Scientist: The target is a bacterial nucleotidyltransferase domain-containing protein: MVESCATKTRTARRWPLIGRRLPPDVSAALKDLKGALSRLYGERLRGVYLYGSYARGDYTADSDVDVLIVLEGPVRPGEEIGRYNDIVSDICLKYDLLISTLPVAEETFQKGPRSFFEPVRREAVLL

The starting nanobody, numbered sequentially along its chain, is: EVQLVESGGGLVQAGGSLRLSCVASGITYGLLFMAWYRQPPGNERDWVATILNSYIYYADSVKGRFTVSRDNAKNTLYLQMNSLEPEDTATYYCWDVDDEIWGQGTLVTVSS

Predicted complex (target, then binder):
């Protein structure tokens, strides 16, 4: 199952604090990813969030860079992956990283405490 | 088309253990973006655990007692439930993020 380069994405976390602790290549890759997704989706892109070990700061060399891609409207994950997979693959190759993505509808991401995403929203960092 | 089938529920005495299974088919992300929920009798569904890529998050009420695992070769998500309490009595469901599809559920009854 392909989500990224091989596998490869609230109280919101403050980006400047966590972003300054990221390895430079990870930080550069995330900036490139955000820019490319913004060009691809325009206003449909509602947010790009870093979560997991890189958001918490406890990553290892084997950790994926985990990214949520929040989009307006209905999301069919296979269709969205097909739209951006080349972008993610190119960035993974350029920076020698494993980026794991999950595209998700904004309404699904914003559901309350019983939501699938509630535990992630506490650690996620808006890019 | 996503299909999720839970099994492994039953009657168990307090302090006992059960292992639930969720066999999945048709899911876009494999077993990477899934959850366990439970619905106690007469109550709404409660969150139990979220699987998000390599990370597993647990509700405080089950942390340390329940463990999620997966077997990708069998397309099966597991919930190992230890030190069961009567308050764990519920129908347990797996859930997939792809189409927001629920399984039919498996009943766990914990007797005191």

All structures and outcomes here are computed rather than measured.

What does D to H at position 98 in the binder's CDR3 do?

Colleague: It is predicted to be helpful, and becomes the running best. Both residues rest against target P77. A ring may suit that nonpolar neighbor better than a carboxylate, though the contacts alone don't explain the gain.

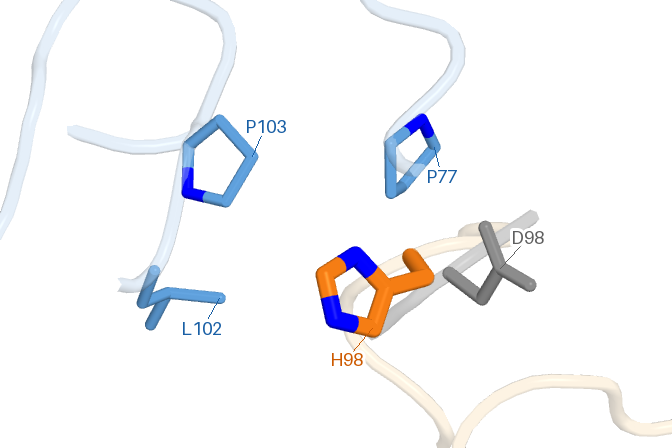
D to H at position 98 near target P77, L102 and P103, with the old side chain gray, the new orange and the target blue. Dashes in these pictures mark polar contacts in a single prediction; the text goes by what most predictions agree on, which may be fewer bonds.

Scientist: And Y to V at position 29, with E to K at position 100?

Colleague: The pair is predicted to be harmful. In CDR1, Y29 covers target P77, G78 and I81 and hydrogen-bonds to G78's backbone, while valine reaches only P77. K100 keeps glutamate's bond to target T108, so the shortened residue is the likelier cause.

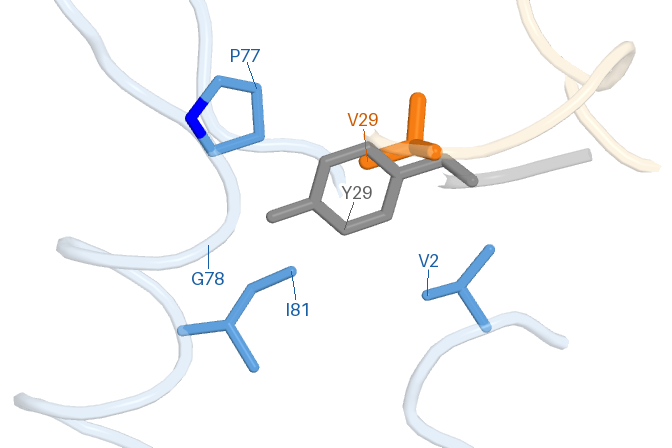
Y to V at position 29, beside target P77, G78 and I81.

Scientist: What about S to T at position 54 in CDR2?

Colleague: Harmless, the prediction says, with no gain to keep. Neither residue touches the target steadily, so the added methyl probably has little to affect.

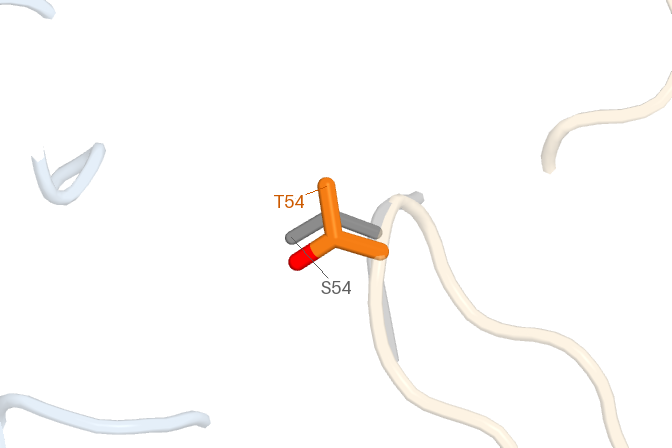
S to T at position 54, with no target residue close enough to draw.

Scientist: Next door, Y to G at position 55?

Colleague: That is also predicted to be harmless, and the tyrosine stays. Glycine gives up packing against target G52, S53, R56 and D66, plus hydrogen bonds to S53. Binder S54 newly meets target Y51, which may compensate.

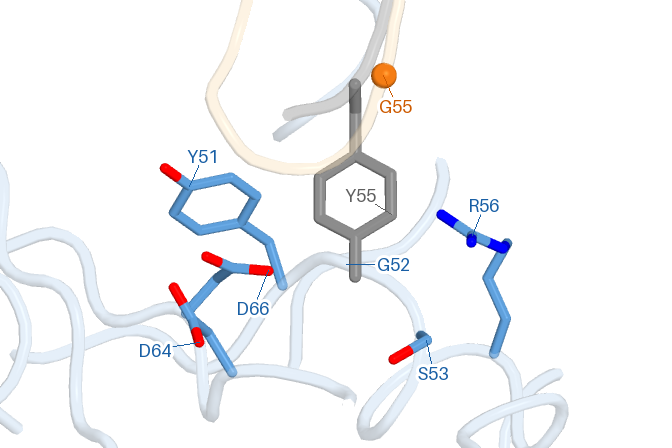
Y to G at position 55, near target G52, S53, R56 and D66.

Scientist: How about Y to I at position 29 with L to H at position 52?

Colleague: This mutant is predicted to be very harmful, and no reliable pose emerges. In CDR2, L52 had nestled against target Y51, F116 and V120. Polar histidine may suit that patch poorly, but Y29's contacts are at stake too.

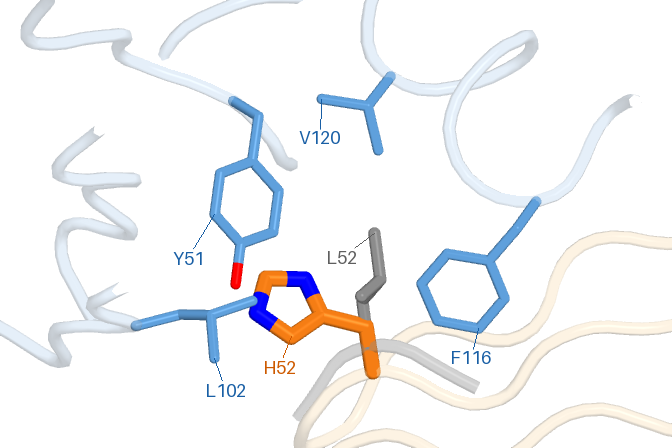
L to H at position 52, overlaid on the earlier pose beside target Y51, L102, F116 and V120.

Scientist: F to V at position 33, plus Y to F at position 57?

Colleague: Together they are predicted to be harmful. V33 keeps target L102 and adds F116, while F57 lacks the hydroxyl that bonded to target E123. The binder shifts, and its Y37 and L52 lose their hold on F116, which may matter more than either local change.

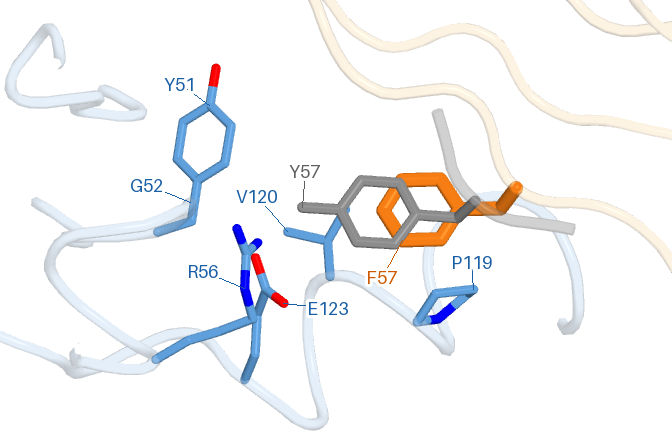
Y to F at position 57, near target P119, V120 and E123.

Scientist: What happens with L to I at position 52 and N to P at position 53?

Colleague: The prediction is that they are harmful. Isoleucine retains only target Y51, and proline cannot make asparagine's hydrogen bonds to target D66 and S100. The pose moves, and either mutation could be responsible.

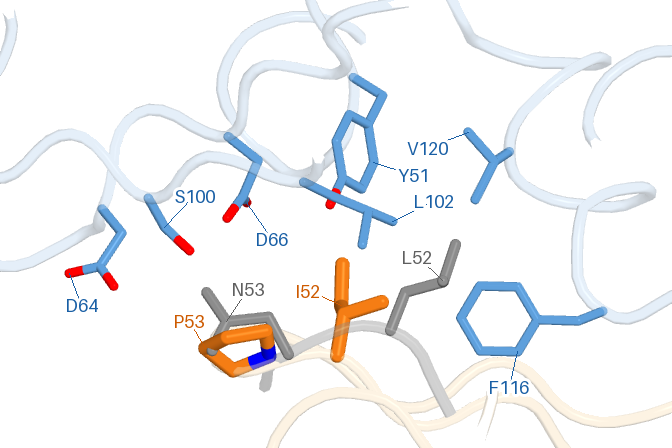
L to I at position 52 and N to P at position 53, near target Y51, D66, S100 and F116.

Scientist: And N to R at position 53 with Y to T at position 57?

Colleague: A very harmful combination, by prediction, leaving no trustworthy pose. Arginine may be too long for N53's place by target D66 and S100. Threonine also removes the ring that lay against target P119 and E123, so the blame can't be assigned.

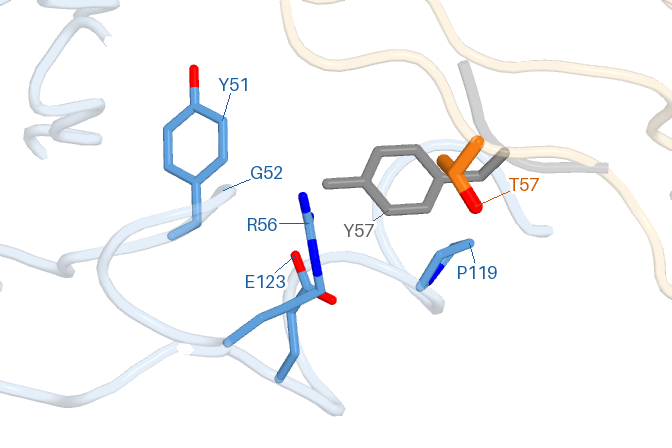
Y to T at position 57, near target P119 and E123.

Scientist: Take F to Y at position 33 and V to I at position 97.

Colleague: These are predicted to be harmless, leaving the running best unchanged. Y33 still meets target L102, and I97 still meets F116 and F117. Similar side chains preserve the packing, although binder Y37 loses its bond to F116's backbone.

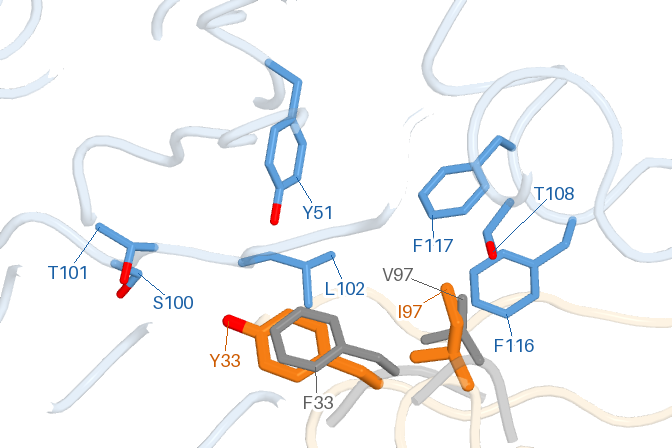
F to Y at position 33 and V to I at position 97, near target L102, F116 and F117.

Scientist: What of T to W at position 50 in CDR2?

Colleague: It is predicted to be severely harmful, with no dependable pose. T50 both packs against target F116 and hydrogen-bonds to its backbone. The bulky indole probably cannot fit there, and it removes the hydroxyl.

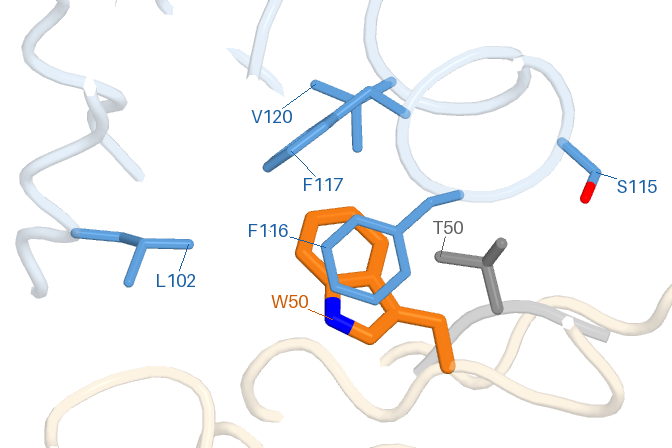
T to W at position 50, near target S115, F116 and F117.

Scientist: F to G at position 33, together with I to T at position 56?

Colleague: This pair is predicted to be helpful, and both join the running best. Glycine only grazes target F116, but binder L32 and L52 take over F33's contact with target L102. Binder N53 gains a bond to target T101's backbone while losing D66. Removing the ring may let the loops settle closer, though T56, which has no steady contact, could contribute.

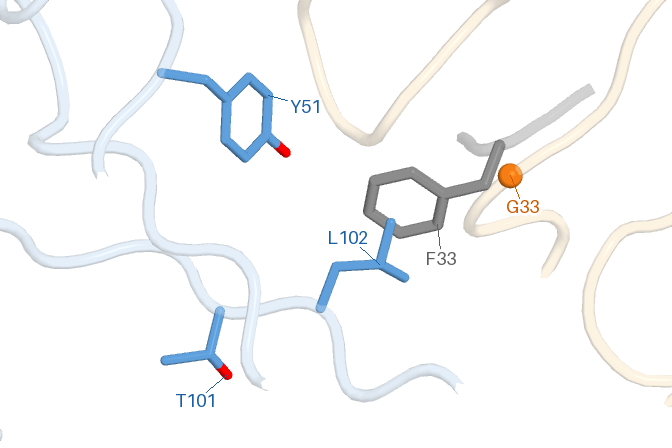
F to G at position 33, near target Y51, T101 and L102.

Scientist: Now L to I at position 52 alone?

Colleague: Even alone, it is predicted to be harmful. Isoleucine keeps target Y51 and F116 but trades L102 for F117. Both residues are hydrophobic, so leucine's shape seems to matter.

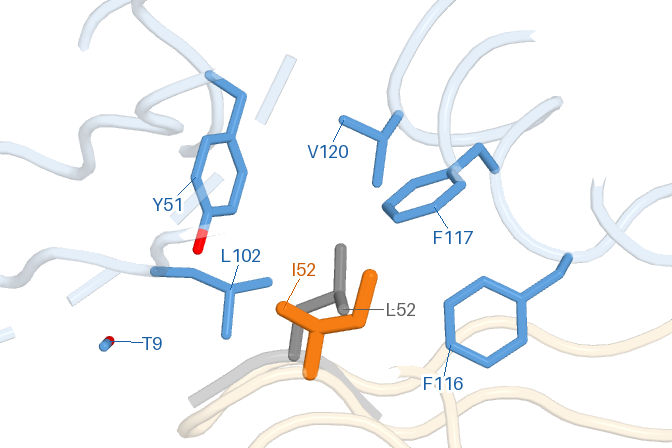
L to I at position 52, among target Y51, L102, F116 and F117.

Scientist: L to M at position 32, with V to F at position 97?

Colleague: That mutant is predicted to be harmful. M32 loses target P77, while F97 adds V104. Binder N53 and H98 lose their bonds to the backbone of target T101 and P103, so the larger ring may be prying the surfaces apart, though methionine could share the blame.

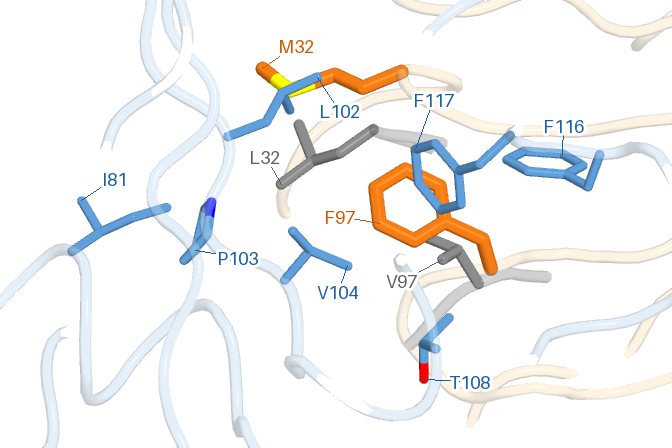
L to M at position 32 and V to F at position 97, near target L102, V104, F116 and F117.

Scientist: And L to E at position 52?

Colleague: Very harmful, according to the prediction, and no convincing pose remains. Replacing leucine among target Y51, L102 and F116 would probably bury a charge without a partner.

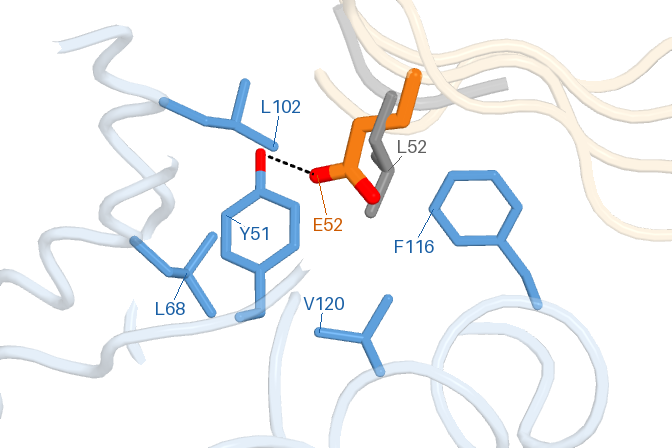
L to E at position 52, near target Y51, L102 and F116.

Scientist: What about N to Q at position 53 and W to K at position 95?

Colleague: They are predicted to be harmful. The longer glutamine loses the bonds to target S100 and T101. In CDR3, W95 covered target T108, P113 and F116, whereas lysine just brushes F116. Binder Y37 also loses bonds to the P113 and R114 backbone, so both sites appear to suffer.

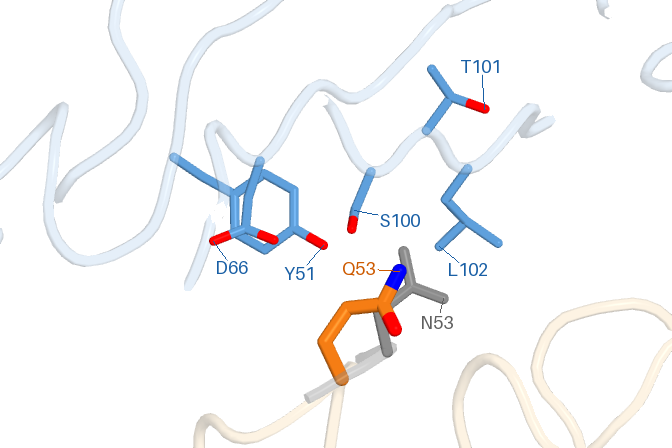
N to Q at position 53, near target D66, S100 and T101.

Scientist: D to N at position 99 and E to D at position 100?

Colleague: These small changes are predicted to be harmful. Position 99 has no steady contact either way, but D100 loses glutamate's packing and hydrogen bond with target T108, probably because it is too short. Binder Y37 and T50 each lose a backbone bond as well.

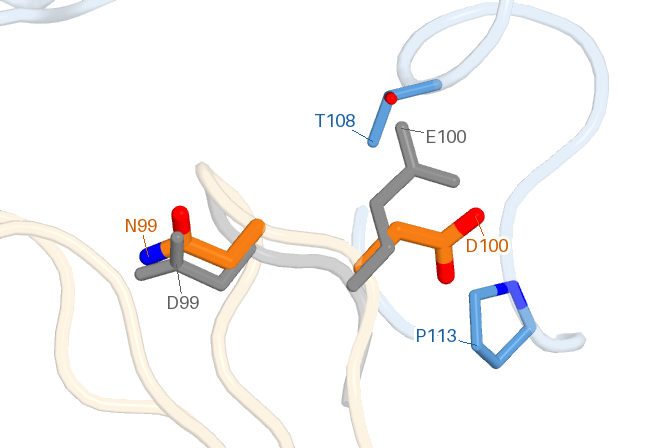
D to N at position 99 and E to D at position 100, near target T108 and P113.

Scientist: What does Y to A at position 57 do?

Colleague: It is predicted to be very helpful, and enters the running best. Alanine keeps target P119 while giving up V120 and the bond to E123. Binder Y55 now packs against target Y51 and V120, suggesting that the old ring kept it from a better fit.

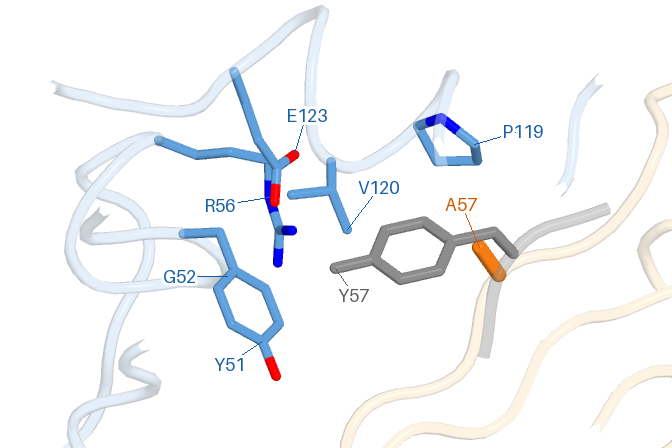
Y to A at position 57, near target Y51, P119, V120 and E123.

Scientist: And S to D at position 54?

Colleague: It is predicted to be harmless but no better, so serine stays. S54 by now hydrogen-bonds to target D64, and aspartate puts a like charge there instead. The contacts don't explain why that costs so little.

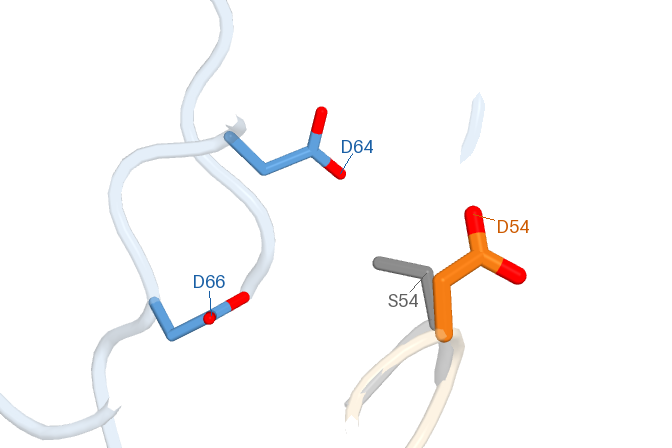
S to D at position 54, near target D64 and D66.

Scientist: Which design is best overall?

Colleague: The one carrying G33, T56, A57 and H98, predicted to be far better than the start: EVQLVESGGGLVQAGGSLRLSCVASGITYGLLGMAWYRQPPGNERDWVATILNSYTAYADSVKGRFTVSRDNAKNTLYLQMNSLEPEDTATYYCWDVHDEIWGQGTLVTVSS

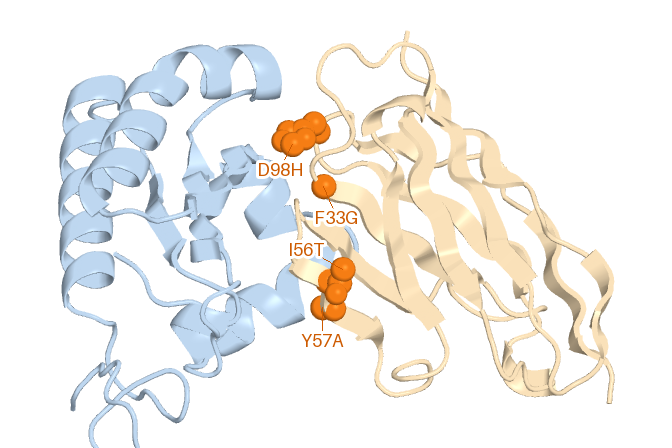
The final complex, with the target pale blue, the binder pale orange and the changed side chains as orange spheres.

Scientist: So what does this target want from a binder?

Colleague: The predictions favor a close hydrophobic fit around target F116 and L102. Binder A35, W95 and V97 pack against F116, L32 and H98 cover P77 and L102, and L52 spans Y51, L102 and F116. Position 52 prefers leucine even over isoleucine, and position 50 suits a small hydrogen-bonding residue.

Polar contacts surround that core. Binder Y37 and T50 bond to the target's backbone between P113 and F116, N53 to S100 and T101, and E100 to T108. Keeping Y29, N53, W95 and E100 is favored, though the evidence comes from paired mutations.

Alanine is preferred to tyrosine at position 57, and glycine at 33 does well alongside T56, while 54 tolerates small polar alternatives. The clearest things to avoid are bulk at 50 and negative charge at 52.